# Mutations in an antibody Fv designed against a DUF2442 domain-containing protein

Target, a DUF2442 domain-containing protein from unclassified Gammaproteobacteria: MIAKVQDLKISASHEGIAEVLLTIKHDNGGLTQVPLDYFAITSLMESCQVESIEGIVGTEWDKVRDAIESSHNR

Starting Fv, with heavy and light chains each numbered sequentially: VH: QVQLVQSGAEVKKPGASVKVSCKASGYTFTRYNISWVRQAPGQGLEWMGVIWYGGVTQYAQKLQGRVTMTTDTSTSTAYMELRSLRSDDTAVYYCARFGWFDSPVWGQGTTVTVSS VL: DIQMTQSPSSLSASVGDRVTITCRASEDVSIDLSWYQQKPGKAPKLLIYAADKLATGVPSRFSGSGSGTDFTLTISSLQPEDFATYYCQQLFPLFTFGQGTKLEIK

Folding the sequences together gives this model.
């Protein structure tokens, strides 16, 4: 079983770009926080086919990782 | 030419602190994380922590409370400070940019020796 | 923190041998596992990423397999330059390493 997005928090970054802090829940109940910049969160929302950021809750880690990697080409 | 260039070797006494720098070039510094990894003589690689863009940090549990990682985006430089040094902190300290599908980028390493 | 446990801790082998090193994660890490080779005085060199993908410039005698918690690095025919220490690294999403496997000449 793969870890999933449990929760998110939106903040303005020091660079003037919005950031999202994801809370990833692991199968053993552990929590890990992963920040996404605007480019990564945009890629993730496109991949999940959602129009609101809250729609990414429940997304598997594989989609989050792929979004981060693909965002580096933007 | 993605490159990470670290500051020079340090000799410290127990109880002191050390701050190692890691200057990045050849990529958009603010879009990637920087990890710090150390290796004591004859020992394995030990991940110390990561600093993400925007200043989000996560430290290895063993080092929580003794380590601080920061960045200066104007100079594309990451810093790792380790406090309350002990002899078993003697190691080569690497900065690295890790990705899931990209080749990692490693700094050349910084030797820190802690001796009385 | 996810614990990565390698087996064996050290291994003696001869040139031409097939060598297998295993890595076990304390929890499911999907395919987010890399293998590194390290020689004394050098930074680690990536061999395998995404569990089974060969890194650029790495000889095809190296291969990786596995997903989830159990992973294997295989060297199909050991060469003199392959005597080194090998590490697995999880990237899920942090970046911890296994304790290493030292491969020595028999």
């Amino acid at each position: 079983m793969i870890a999933k997005v449990q929760d998110l928090k939106i903040s303005a970054s020091h660079e003037g770009i919005a950031e999202v802090l994801l809370t990833i829940k692991h199968d053993n109940g552990g929590l890990t926080q992963v920040p996404l910049d605007y480019f990564a969160i945009t890629s993730l929302m496109e991949s999940c086919q959602v129009e609101s950021i809250e729609g990414i809750v429940g997304t598997e880690w594989d989609k989050v990782r792929d979004a981060i990697e693909s965002s580096h080409n933007r | 030419q993605v490159q990470l260039v670290q500051s020079g070797a340090e000799v410290k006494k127990p109880g002191a602190s050390v701050k190692v720098s890691c200057k990045a070039s050849g990529y958009t510094f603010t879009r990637y994380n920087i990890s710090w990894v150390r290796q004591a003589p004859g020992q394995g690689l030990e991940w110390m922590g990561v600093i993400w863009y925007g200043g989000v940090t996560q430290y290895a549990q063993k080092l929580q409370g003794r380590v601080t990682m920061t960045t200066d985006t104007s100079t594309s430089t990451a810093y790792m400070e380790l406090r309350s040094l002990r002899s078993d902190d003697t190691a080569v300290y690497y900065c690295a940019r890790f990705g899931w599908f990209d080749s990692p980028v490693w700094g050349q390493g910084t030797t820190v020796t802690v001796s009385s | 923190d996810i614990q990565m446990t390698q087996s064996p801790s050290s291994l003696s082998a001869s040139v031409g041998d097939r060598v297998t090193i295993t890595c076990r994660a304390s929890e499911d890490v999907s395919i987010d596992l890399s293998w590194y080779q390290q020689k004394p005085g050098k930074a680690p060199k990536l061999l395998i990423y995404a569990a089974d993908k060969l890194a650029t410039g790495v000889p095809s005698r190296f291969s990786g397999s596995g997903s989830g918690t159990d992973f294997t690095l295989t060297i199909s025919s050991l060469q003199p330059e392959d005597f080194a220490t090998y590490y697995c690294q999880q990237l899920f999403p942090l970046f911890t390493f296994g304790q290493g496997t030292k491969l020595e000449i028999k």

All structures and binding outcomes described here come from computation rather than experiment.

## Light L91P + L94H

Light Leu91, which grazes target Trp61, becomes proline, and light Leu94, which rests against target Thr32, becomes histidine. In this binder, the pair sharply reduces predicted binding, and the starting design is retained. No reliable complex emerges. Proline may distort CDR-L3 or histidine may fit poorly, but their effects cannot be separated.

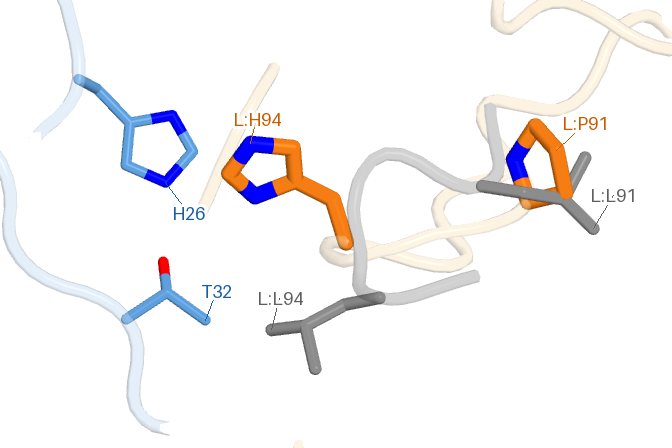
Light L91P + L94H overlaid on the earlier pose, with old side chains gray, new ones orange, and target His26 and Thr32 blue. Dashes in these pictures mark polar contacts in a single prediction; a bond that most other predictions lack is treated as absent in the text.

## Heavy V56Y + light F92H

Consider replacing heavy Val56, which contacts target Leu21 and Pro35, and light Phe92, which contacts target Ile2, Ala3, His26 and Trp61. Predicted affinity rises, and both mutations are carried forward. Tyr56 keeps valine's partners, while His92 keeps Ile2 and Trp61 and hydrogen-bonds to the Ala3 backbone. Either tyrosine's broader surface or the new bond could outweigh the contacts lost elsewhere.

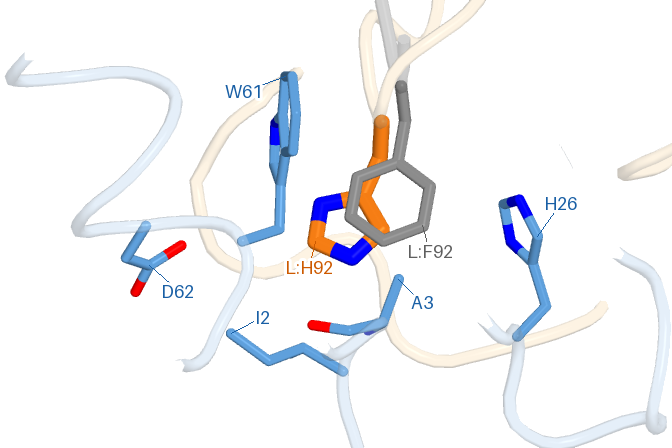
Light F92H among target Ile2, Ala3, His26, Trp61 and Asp62.

## Light D28F

Light Asp28 in CDR-L1 lies against target Met1 and Ile2. With the best design so far as the baseline, D28F lowers predicted affinity and is dropped. Phenylalanine touches the same residues, suggesting that a hydrophobic ring suits the target's N-terminus less well than a small carboxylate.

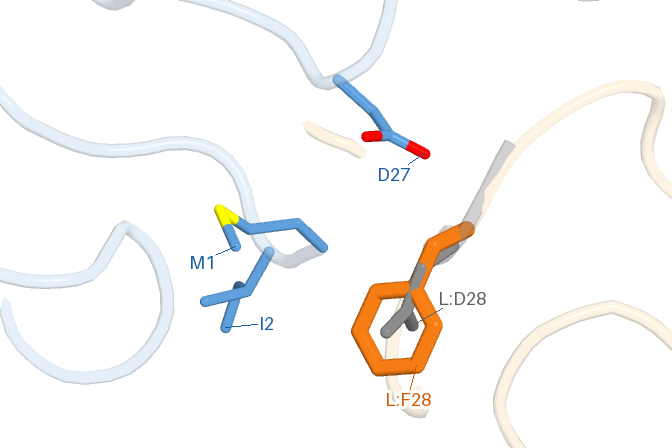
Light D28F beside target Met1, Ile2 and Asp27.

## Light L94R

Arginine replaces light Leu94, the CDR-L3 neighbour of target Thr32. In this binder, the mutation greatly reduces modelled binding and is discarded. The Fv has no dependable placement, perhaps because a long, charged side chain cannot be accommodated where leucine sits.

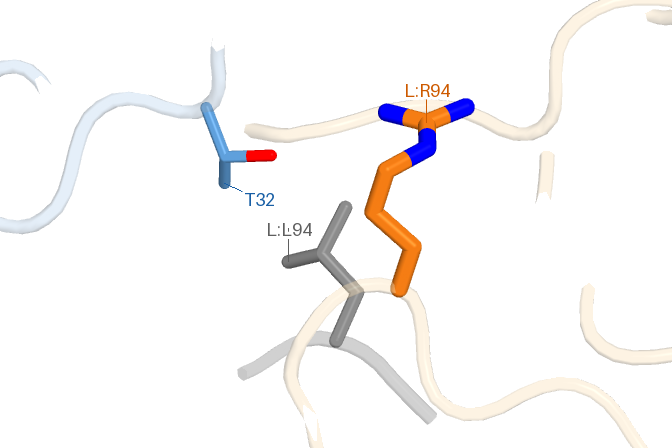
Light L94R near target Thr32, overlaid on the earlier pose.

## Light D28Y

Consider tyrosine in place of light Asp28, against target Met1 and Ile2. Relative to the best design so far, computed affinity is lowered, so aspartate stays. Tyrosine keeps both neighbours, as phenylalanine does, which points to added bulk or lost charge as the likely cost.

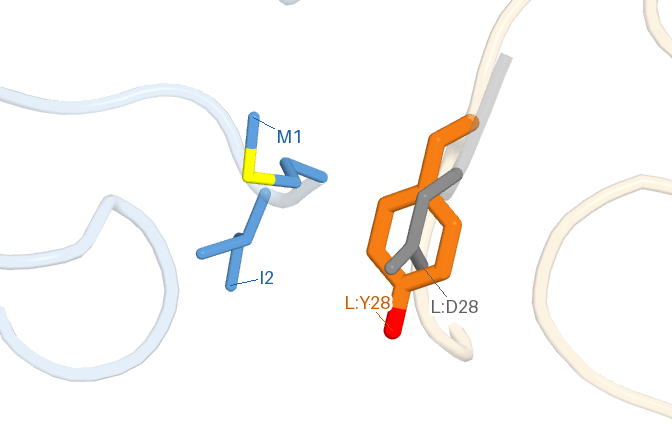
Light D28Y beside target Met1 and Ile2.

## Heavy R31Y + light S30Q

Heavy Arg31 forms a salt bridge with target Asp37, leans on Phe39 and hydrogen-bonds to Ser71 and His72. Light Ser30 touches target Ile2 and hydrogen-bonds to Asp62. Against the best design so far, R31Y + S30Q lowers predicted affinity steeply, and neither is kept. The binding geometry is uncertain. Removing the salt bridge is a plausible cause, although glutamine may also contribute.

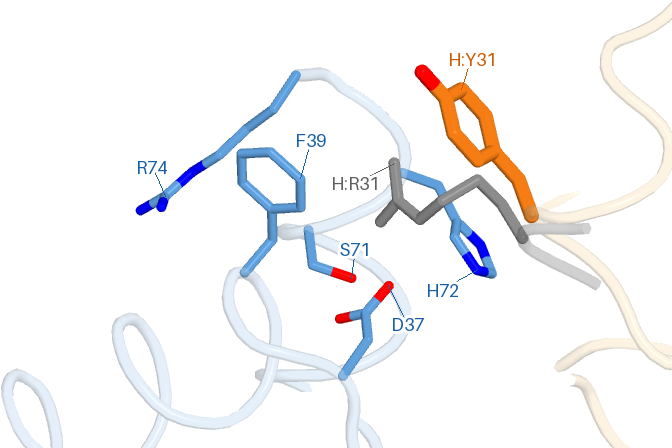
Heavy R31Y overlaid on the earlier pose, with target Asp37, Phe39, Ser71, His72 and Arg74.

## Light L94A

Light Leu94, in contact with target Thr32, is shortened to alanine. In this binder, L94A reduces predicted binding and is set aside. Alanine makes no lasting target contact, and heavy Trp100 loses its contact with target Ile68. Together with the arginine result, this suggests that the position needs an uncharged side chain long enough to reach Thr32.

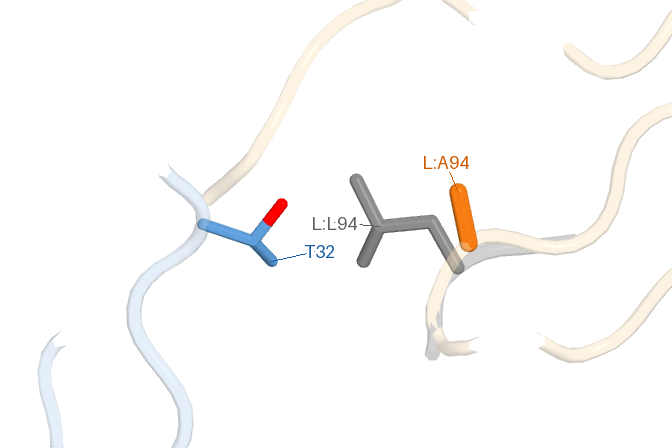
Light L94A beside target Thr32.

## Light S30G

Consider glycine at light Ser30, which touches target Ile2 and hydrogen-bonds to Asp62. Expected affinity is essentially neither raised nor lowered, and serine is retained. Glycine only brushes Ile2, while light Asp28 gains a hydrogen bond to the target Met1 backbone. The serine contacts appear either minor or readily offset.

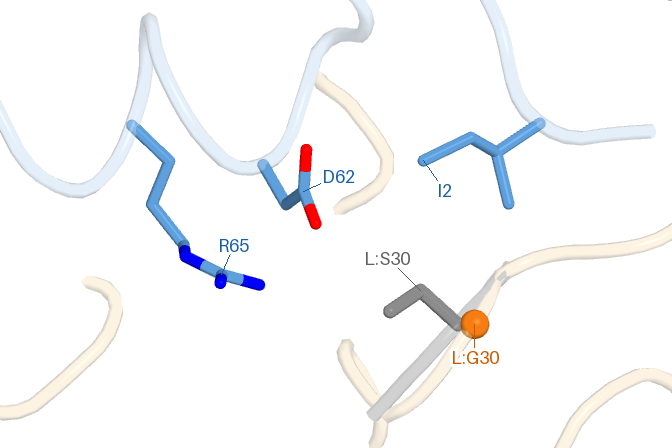
Light S30G with target Ile2, Asp62 and Arg65.

## Light E27H

Light Glu27 hydrogen-bonds to target Asn28 and the backbone of target Asp27. With the best design so far as the reference, E27H keeps predicted affinity near baseline and is not adopted. Histidine rests against those same residues, so packing may roughly compensate for the lost bonds.

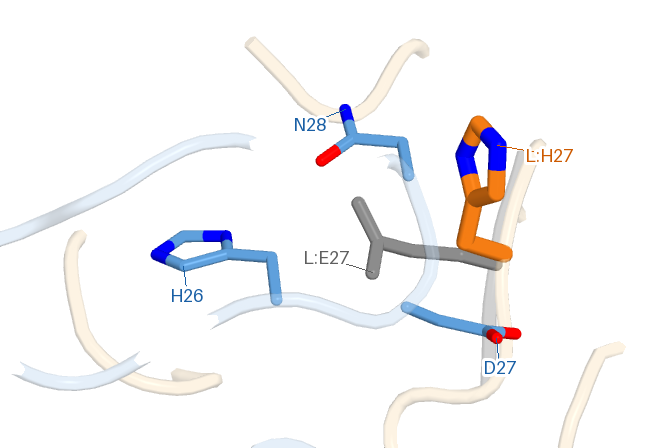
Light E27H with target His26, Asp27 and Asn28.

## Light D32S

Light Asp32 lies against target Arg65 and forms a salt bridge with it, but also sits near the negative charge of target Asp62. In this binder, D32S severely reduces computed binding and is rejected. No trustworthy arrangement is found. The attraction to this helical arginine probably outweighs any repulsion from Asp62.

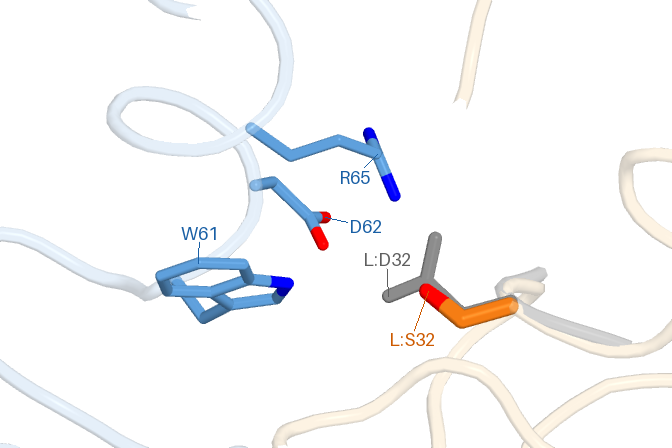
Light D32S overlaid on the earlier pose, with target Trp61, Asp62 and Arg65.

## Light D32Q

Consider the longer, neutral glutamine in place of light Asp32, the partner of target Arg65. Predicted affinity falls far below that of the best design so far, which is kept. The complex is again poorly defined. Since neither a short nor a long polar residue substitutes, the negative charge is likely what matters.

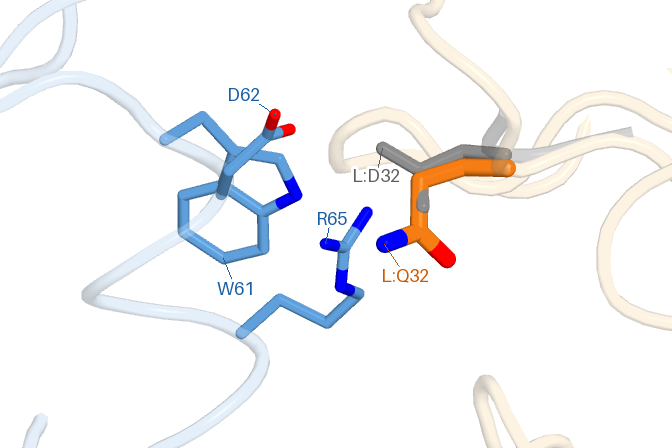
Light D32Q near target Trp61, Asp62 and Arg65, superposed on the earlier pose.

## Heavy Q58N

In the best design so far, heavy Gln58 only skims target Thr32 and Gln33. From that baseline, Q58N raises modelled affinity and is carried forward. Asparagine hydrogen-bonds to the Gln33 backbone, as glutamine does in the starting design, and light Glu27 regains a bond to target His26. The shorter, less flexible amide may engage this strand more steadily.

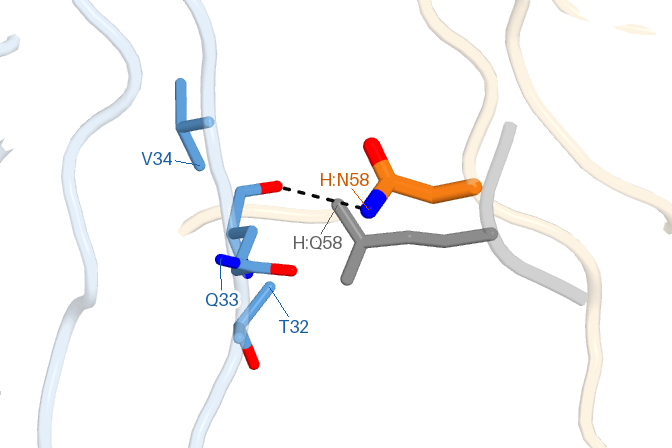
Heavy Q58N alongside target Thr32, Gln33 and Val34.

## Light D28E + S30P

Light Asp28 contacts target Met1 and Ile2 and bonds to the Met1 backbone, while light Ser30 bonds to target Asp62. In this binder, D28E + S30P greatly reduces predicted binding and is discarded. The new contacts cannot be assigned reliably. Because glycine is tolerated at position 30, proline's backbone constraint or glutamate's extra length is a likelier cause than the missing hydroxyl.

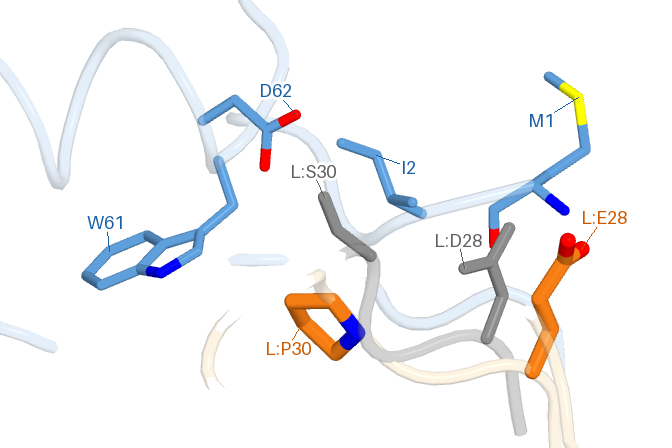
Light D28E + S30P overlaid on the earlier pose, with target Met1, Ile2, Trp61 and Asp62.

## Heavy Y32M + Y53H

Consider replacing heavy Tyr32, which touches target His72, and heavy Tyr53, which covers target Pro35, Leu36 and Asp37 and bonds to the Pro35 backbone. Predicted affinity is about unchanged, and neither mutation is adopted. Met32 has no stable target contact, while His53 keeps the packing but bonds to target Glu19 instead. Gains and losses may cancel, or both may be small.

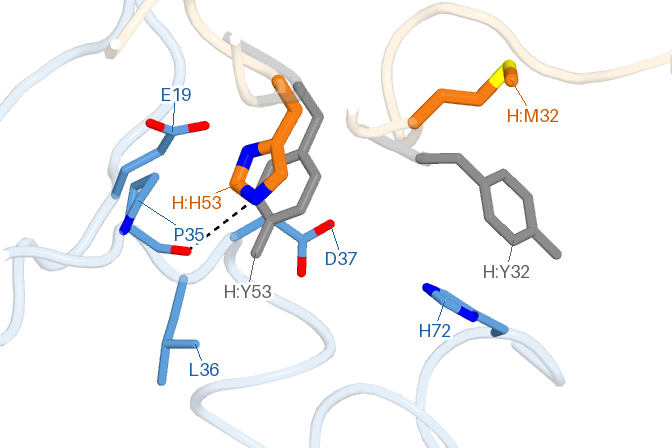
Heavy Y32M + Y53H with target Glu19, Pro35, Leu36, Asp37 and His72.

## Heavy Y53N

Asparagine replaces heavy Tyr53, whose ring lies along target Pro35 to Asp37. With the best design so far as the baseline, Y53N raises computed affinity and is kept. Asn53 gives up the ring's contacts and hydrogen-bonds to Asp37. A compact hydrogen-bond donor seems to suit this acidic loop residue better than aromatic packing does.

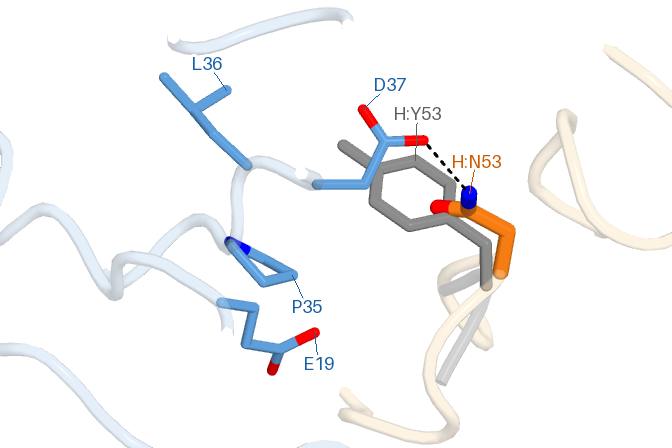
Heavy Y53N with target Glu19, Pro35, Leu36 and Asp37.

## Heavy W52M + light E27I

Heavy Trp52 sits against target Val34 and Pro35, and light Glu27 hydrogen-bonds to target His26 and Asn28. In this binder, W52M + E27I sharply reduces expected binding and is dropped. Met52 merely grazes target Gln33, and Ile27 has no persistent partner. Heavy Arg31, Asn53 and Gly54 also lose contacts with target Phe39, Asp37 and His14, respectively. Removing the indole may unsettle CDR-H2, though neither mutation is tested alone.

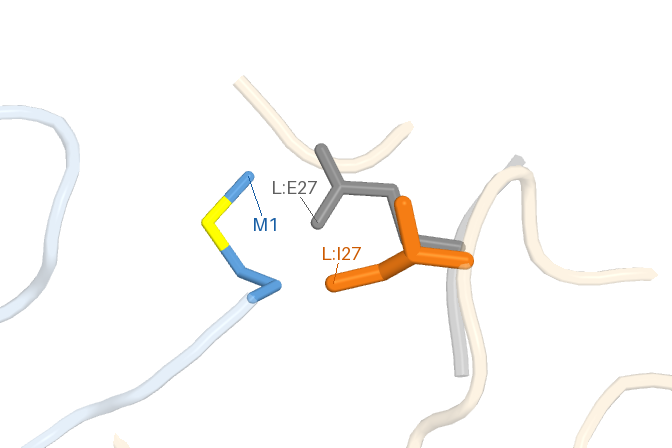
Light E27I near target Met1, with the earlier binder overlaid on the new pose.

## Heavy Y53N + V56Y + Q58N + light F92H

The best design overall combines these four mutations. Its interface is modelled with confidence, and it is predicted to bind far better than the starting Fv.

Final sequence: VH: QVQLVQSGAEVKKPGASVKVSCKASGYTFTRYNISWVRQAPGQGLEWMGVIWNGGYTNYAQKLQGRVTMTTDTSTSTAYMELRSLRSDDTAVYYCARFGWFDSPVWGQGTTVTVSS VL: DIQMTQSPSSLSASVGDRVTITCRASEDVSIDLSWYQQKPGKAPKLLIYAADKLATGVPSRFSGSGSGTDFTLTISSLQPEDFATYYCQQLHPLFTFGQGTKLEIK

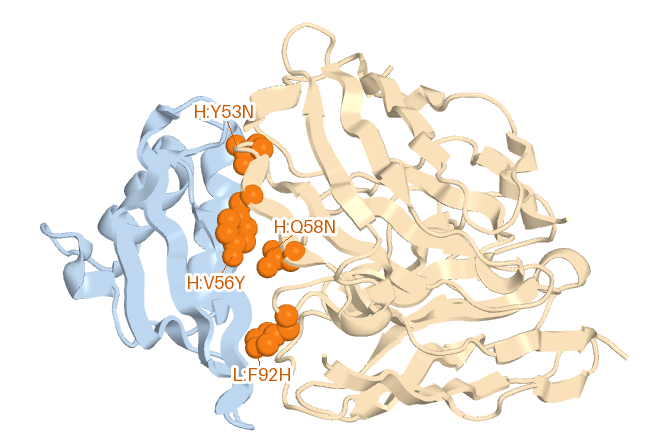
The final complex, with the target pale blue, the binder pale orange and the mutated side chains as orange spheres.

Along the target's Thr32 to Asp37 stretch, the predictions favor aromatic packing alongside short amides. Heavy Trp52 and Tyr56 cover target Pro35, while heavy Asn58 and Asn53 bond to the target Gln33 backbone and Asp37. Only the asparagines show their predicted benefit as single mutations.

On the target's helical surface, they favor a carboxylate at light 32 facing Arg65. Heavy Trp100 and Phe101 also pack there, though neither is varied. Heavy Arg31 probably supplies another useful charge pair, with target Asp37. In CDR-L3, the favored design places light His92 against target Ile2, Ala3 and Trp61, and the medium-sized, nonpolar light Leu94 against target Thr32.

The predictions disfavor neutralizing light Asp32, aromatic residues at light 28, and arginine or alanine at light 94. Paired mutations also suggest caution over new prolines in the light-chain loops and over replacing heavy Arg31 or Trp52. Histidine at light 27 and glycine at light 30 are tolerated without predicted gain.